# Swapping side chains on a nanobody against a Vibrio DUF3892 protein

The target is a DUF3892 domain-containing protein from Vibrio, possibly just one domain of it.

Target sequence: MKVATCVKKDEKGNITNIGFNNNKMTVTYGVAMLMTENGETNLEISETKDGKRYLRQKGDESLSNNLDNLPICS

The site centers on a helix spanning Y29 to N38, flanked by strand residues K24 to T28 and K52 to Y54 and by a stretch around I15.

The binder is a 123-residue nanobody, with three variable loops (CDRs) on a framework. Numbering is sequential along each chain and follows no antibody scheme.

Starting nanobody: QVQLQESGGGLVQAGGSLRLSCAASERISNIDVMGWFRQAPGREREFLAQIVWSDGSTYYAESVKDRTTISRDNAKNTVYLEMNNLNADDTGIYFCAAAVVYPNRGNSAQVYWGQGTQVTVSS

Predicted structure:
């Protein structure tokens, strides 16, 4: 199972990449979504009211995007 | 109805190779990544390989990286999987998948799955 450890963001603050296993594997958001859909990561998929799906860390009770709690990938 | 179409499955001799294709419908726009997964009888579906559509970057499962190649043809919205030195453990249904990422409120994505194509490795 891959463990998310860091993120990369664009200039607007959108997460563009997610790093796994202490930054040994950094992939695009879309790659992380496919991996998570197949149960290969410690992330989960949540859904907005209008049906958009997004990645978040498991167990987050907050309304904010909890991936923002991860450090920026170096 | 069908958004992804896999082809190229069938019966293969042990030690041989497979080459699979998956074409995405022209109606799926802004593909971020396409990938391949497989499911053997009685086992969970496993990741094999993915390719980032914009720059061709590839990612492989460690268990198959030495004998597997993913590639793409942007003009045809088609991804390919080649795997060499097959053995009985490679028998299963091979699925194509695609993700379209939408940057709003921290990103979201739509994931599409194909119906799968059977690969059977005989010894």
């Amino acid at each position: 199972m891959k463990v998310a450890t860091c993120v990369k963001k664009d200039e607007k603050g959108n997460i563009t990449n997610i790093g796994f296993n202490n930054n040994k594997m950094t992939v695009t958001y879309g790659v992380a979504m496919l991996m998570t859909e197949n149960g290969e990561t410690n992330l989960e998929i949540s859904e907005t009211k209008d049906g958009k799906r997004y990645l978040r860390q498991k167990g987050d009770e907050s309304l904010s995007n909890n991936l923002d709690n991860l450090p920026i990938c170096s | 109805q069908v958004q992804l179409q896999e082809s190229g499955g069938g019966l293969v001799q042990a030690g041989g190779s497979l080459r699979l294709s998956c074409a995405a419908s022209e109606r799926i726009s802004n593909i971020d990544v396409m990938g391949w997964f497989r499911q053997a009888p009685g086992r969970e579906r496993e990741f094999l390989a993915q390719i980032v559509w914009s720059d061709g970057s590839t990612y492989y499962a460690e268990s198959v990286k030495d004998r597997t190649t993913i590639s793409r043809d942007n003009a045809k919205n088609t991804v390919y999987l080649e795997m060499n030195n097959l053995n009985a453990d490679d028998t299963g249904i091979y699925f194509c998948a695609a993700a379209v990422v939408y940057p709003n409120r921290g990103n979201s994505a739509q994931v599409y799955w194909g119906q799968g194509t059977q690969v059977t490795v005989s010894s």

All structures and binding effects here are model predictions, so experiments might show something different. Each mutant is built on the running best and compared with it, and every swap is in the binder.

## Mutant 1

What does N107→T do in CDR3?

Result: Predicted binding is stronger, and this becomes the running best. Like asparagine, threonine hydrogen-bonds to the target's I15 backbone and keeps the packing and backbone hydrogen bond with Y29. It also packs against I15, while binder Y102 reaches target K52. Threonine's methyl group may suit these nonpolar neighbors.

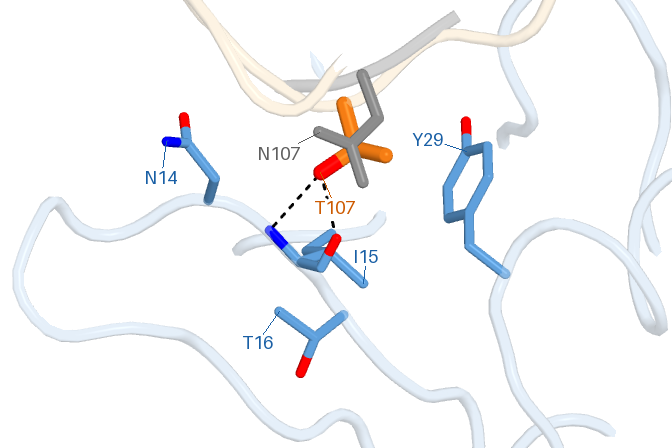
N107→T beside target I15 and Y29, with the old side chain gray, the new one orange and target residues blue. Only one of the repeated predictions is pictured each time, with dashes for its possible hydrogen bonds; a bond that most other predictions lack is treated as absent in the text.

## Mutant 2

How do V33→A in CDR1 and P103→R and S108→T in CDR3 fare together?

Result: The trio is expected to enhance affinity and is carried forward. A33 gives up valine's packing on target G30, V31 and L34, only grazing V31. R103 still packs on N14, adds T16, and hydrogen-bonds to the I15 backbone in place of proline's backbone bond to N14. T108 settles against K52 and R53, which serine only brushed. Binder T107 loses its bond to I15. No single swap can be credited.

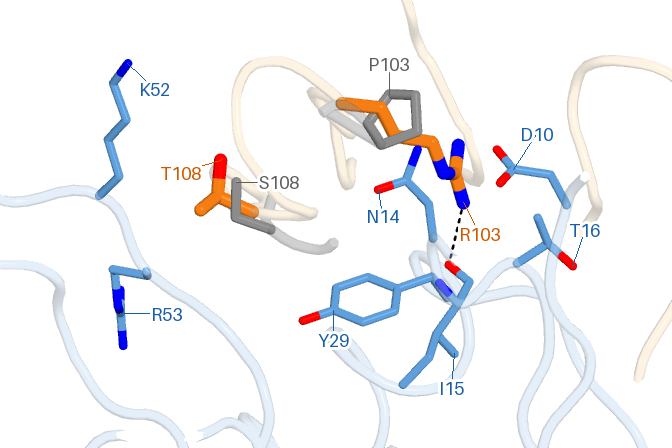
P103→R and S108→T with target N14, I15, T16, K52 and R53.

## Mutant 3

What follows from V101→W, G106→Y and A109→Y in CDR3?

Result: Predicted binding is far weaker, so the swaps are dropped. Beforehand, V101 packs on target Y29, A109 contacts Y29, M33 and R53, and G106 has no consistent partner. Afterwards, the nanobody cannot be placed reliably. Three large rings may crowd the loop, but their effects cannot be separated.

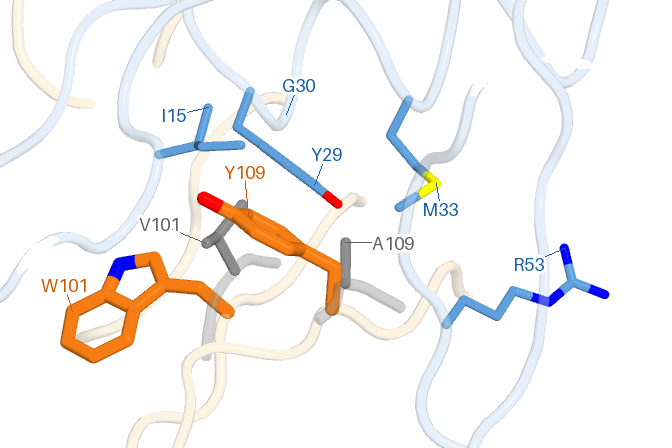
A109→Y and V101→W near target Y29, M33 and R53.

## Mutant 4

How does Y59→F in CDR2 affect binding?

Result: It is predicted to improve binding greatly, giving a new running best. Tyrosine packs on target M25 and V27 and hydrogen-bonds to the T26 backbone. Phenylalanine, lacking the hydroxyl, retains only the M25 contact. This shorter set of contacts does not explain the gain.

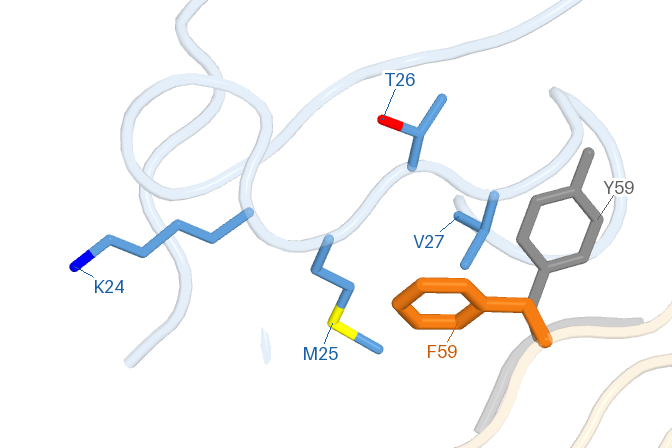
Y59→F beside target K24 to V27, with the old binder laid onto the new pose.

## Mutant 5

What is the effect of A97→V in CDR3?

Result: The swap is predicted to be strongly deleterious and is discarded. Both residues pack on target L34, but binder F37 now loses L34 and M35 and meets N38 instead. The branched side chain may push the helix out of its seat against the framework.

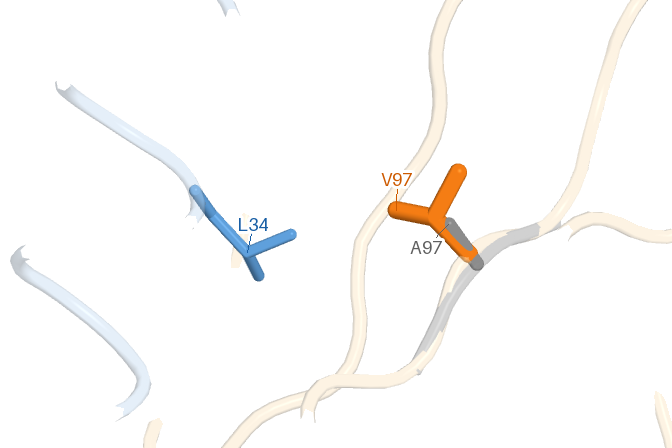
A97→V against target L34, with the old binder laid onto the new pose.

## Mutant 6

What happens with R103→Q in CDR3?

Result: A large drop in affinity is expected, so arginine stays. Glutamine keeps the packing on target N14 and the hydrogen bond to the I15 backbone, but misses T16. Binder F37 and W113 also lose contacts with the helix. Arginine's reach or positive charge probably matters here.

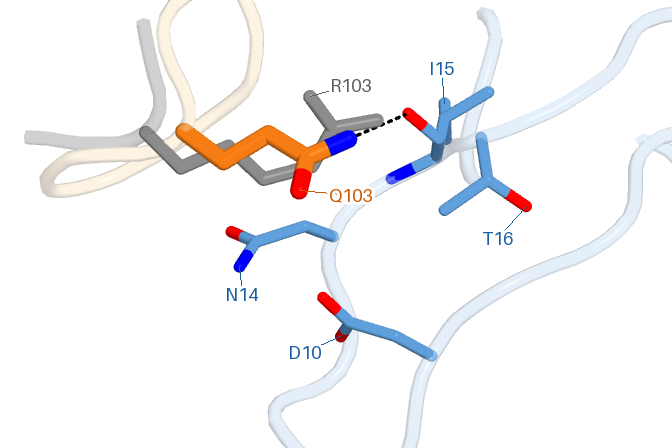
R103→Q with target D10, N14, I15 and T16.

## Mutant 7

What does T107→L do in CDR3?

Result: It is predicted to be neutral, and threonine remains. Leucine packs on target I15 and Y29 but lacks the backbone hydrogen bond to Y29. Added nonpolar contact may offset the lost bond.

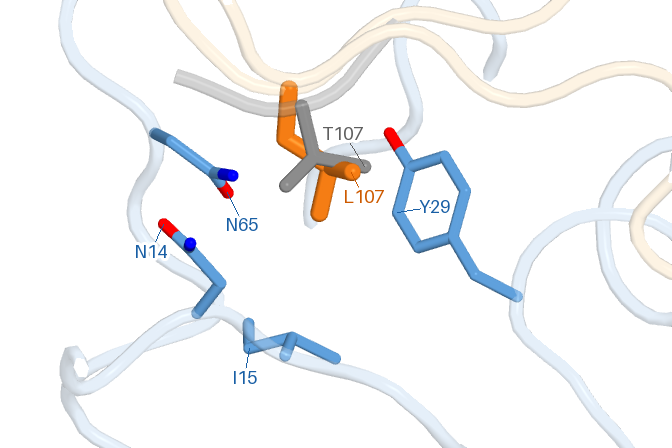
T107→L near target N14, I15, Y29 and N65.

## Mutant 8

How does A109→G in CDR3 fare?

Result: Predicted binding is much weaker, and the running best stands. Glycine preserves the backbone-to-backbone hydrogen bond with target R53 but loses the packing on Y29 and M33. Removing alanine's methyl probably leaves a gap and loosens the loop.

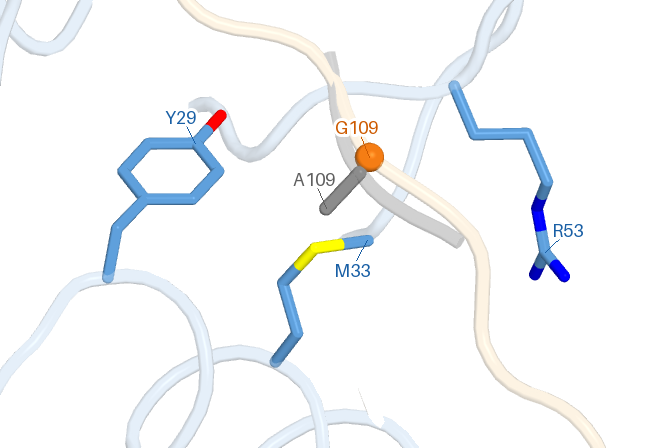
A109→G with target Y29, M33 and R53.

## Mutant 9

What about A109→I at the same CDR3 position?

Result: This is expected to hurt binding badly and is not kept. Isoleucine touches target M33 but loses Y29 and the R53 hydrogen bond. Farther away, binder Q50 loses its bond to T28. The space seems too tight for a branched side chain.

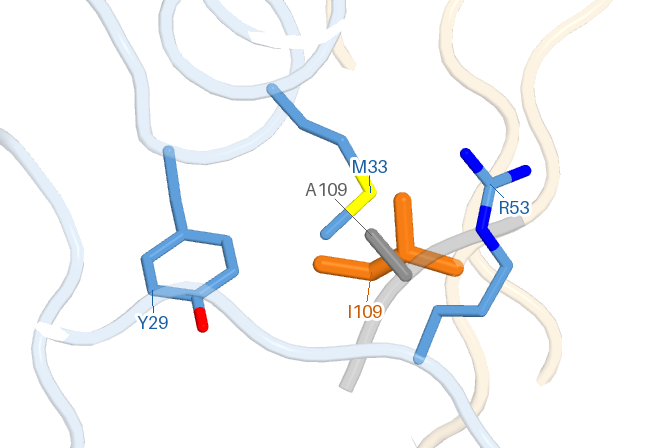
A109→I with target Y29, M33 and R53.

## Mutant 10

How does T108→D in CDR3 affect binding?

Result: Predicted affinity hardly moves, so threonine is retained. Aspartate still packs on target K52 and trades packing on R53 for a hydrogen bond to its backbone. Binder R105 and Q110 gain bonds to K52 and G51, while T107 loses its bond to Y29. An acid beside two basic residues brings no evident net gain.

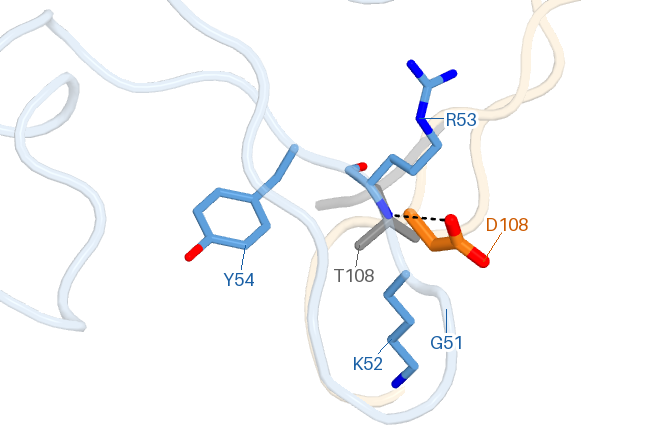
T108→D beside target G51 to Y54.

## Mutant 11

What follows from D32→Q in CDR1?

Result: The swap is expected to neither help nor hurt, and aspartate stays. D32 packs on target T28 and hydrogen-bonds to it and to the G30 backbone, whereas glutamine holds no lasting contact. These bonds may contribute little, perhaps because water can replace them.

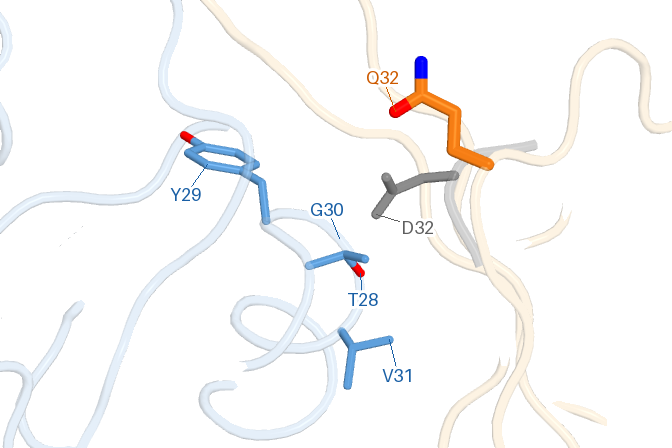
D32→Q near target T28 to V31.

## Mutant 12

What is the effect of Q50→M in CDR2?

Result: It is predicted to impair binding and is set aside. Glutamine packs on target V27 and V31 and hydrogen-bonds to the T28 backbone. Methionine keeps V31 and adds L34 but loses the other two. Extra hydrophobic contact apparently cannot replace that combination.

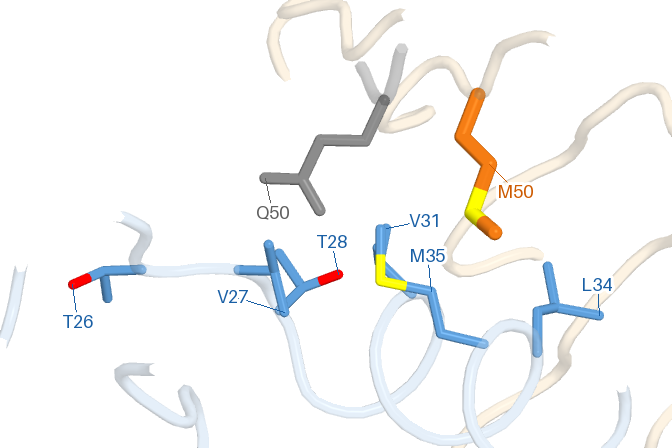
Q50→M with target V27, T28, V31 and L34.

## Mutant 13

And what does Q50→D do there?

Result: Affinity is expected to fall sharply, so glutamine remains. Aspartate hydrogen-bonds to both the backbone and side chain of target T28 and touches V31, but loses V27. A short, charged group may be costly among these valines, despite the extra bond.

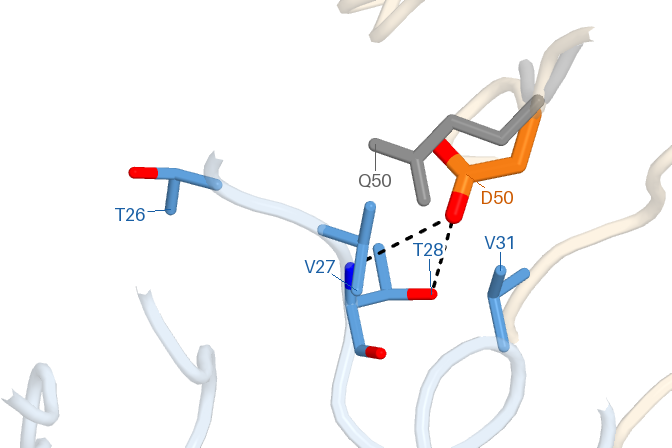
Q50→D with target T26, V27, T28 and V31.

## Mutant 14

What happens with T108→S, restoring the starting CDR3 residue?

Result: Predicted binding is about the same, and the running best is unchanged. Serine packs on target K52 but not R53, and binder T107 loses its bond to Y29. This suggests that threonine here contributed little to the predicted gain of mutant 2.

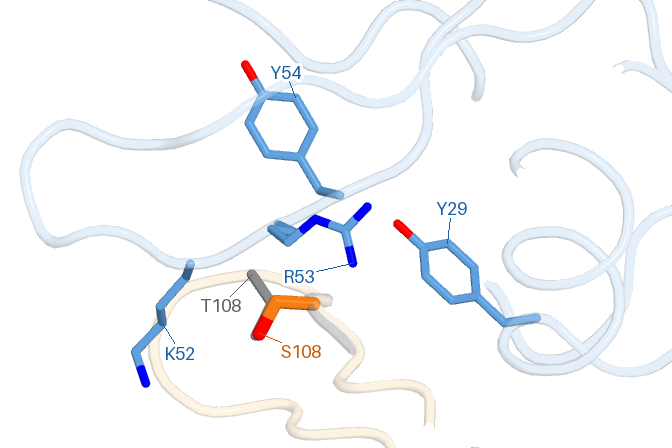
T108→S with target Y29, K52, R53 and Y54.

## Mutant 15

How does V111→I in CDR3 fare?

Result: It is expected to reduce affinity greatly and is dropped. Isoleucine keeps valine's packing on target M33 and L34 and adds E37. However, binder F37 loses M35, and R45 no longer packs on N38. One extra carbon may be enough to shift the helix.

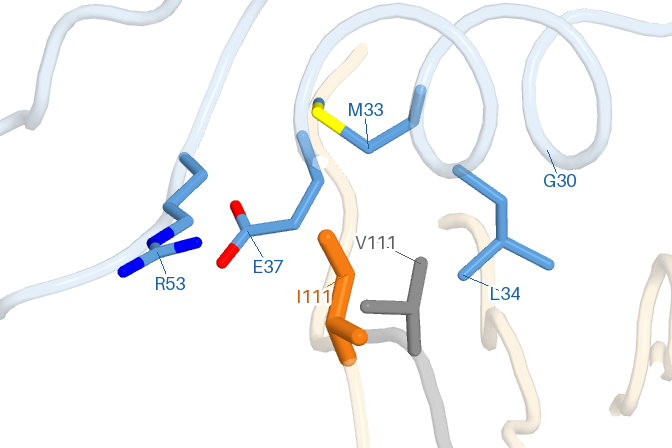
V111→I against target M33, L34 and E37.

## Mutant 16

What does A109→S do in CDR3?

Result: Predicted binding is far weaker, so alanine stays. Serine retains the contacts with target Y29, M33 and R53, although binder D32, F59 and A97 each lose packing. The local contacts do not explain the drop, but a hydroxyl may be unwelcome in this snug, nonpolar spot.

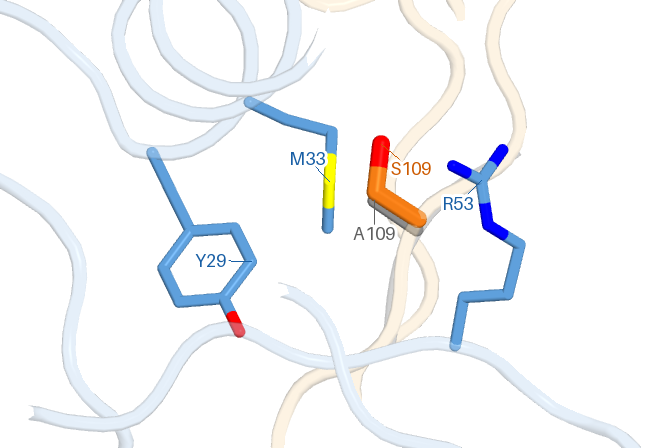
A109→S with target Y29, M33 and R53.

## Mutant 17

What is the effect of F59→S in CDR2?

Result: The swap is predicted to be neutral, and phenylalanine is kept. Serine exchanges packing on target M25 for a hydrogen bond to the T26 backbone, while binder F47 gains V27. A ring therefore seems unnecessary. Since tyrosine makes that hydrogen bond too, losing it is an unlikely explanation for mutant 4.

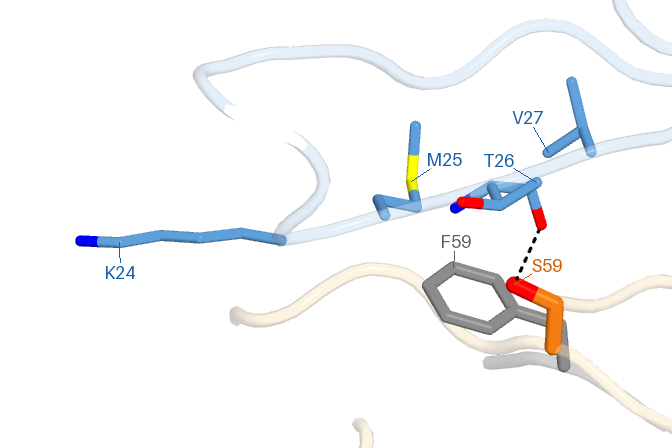
F59→S beside target K24 to V27.

## The best design and what the target favors

Mutant 4 is the best overall, carrying V33→A, Y59→F, P103→R, N107→T and S108→T. Its predicted binding is far stronger than that of the starting nanobody, and its interface is modelled with confidence.

Final nanobody: QVQLQESGGGLVQAGGSLRLSCAASERISNIDAMGWFRQAPGREREFLAQIVWSDGSTFYAESVKDRTTISRDNAKNTVYLEMNNLNADDTGIYFCAAAVVYRNRGTTAQVYWGQGTQVTVSS

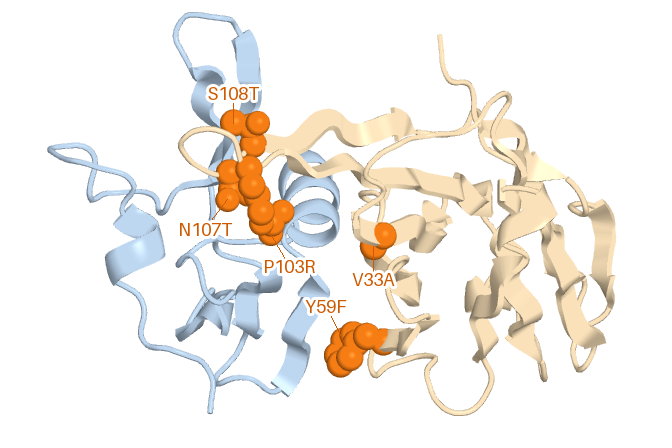
The final complex, with the target pale blue, the binder pale orange and side chains that differ from the start as orange spheres.

The predictions favor a close fit around the target's helix. Binder framework residues F37, F47 and W113 provide aromatic packing on V31, L34 and M35, while R45 hydrogen-bonds to N38, although none of these positions was varied. Beside them, small nonpolar residues do best: A97 against L34, V111 against M33 and L34, and A109 against Y29 and M33, with its backbone bonded to R53.

On the flanks, the predictions favor neutral, polar glutamine at binder position 50, spanning target V27, T28 and V31, and long, basic arginine at 103, reaching N14 to T16. Other binder positions allow a choice: threonine or leucine at 107, phenylalanine or serine rather than tyrosine at 59, threonine, serine or aspartate at 108, and aspartate or glutamine at 32.

The predictions argue against added bulk at 97, 109 or 111, glycine or serine at 109, methionine or aspartate at 50, glutamine at 103, and several large rings added to CDR3 at once.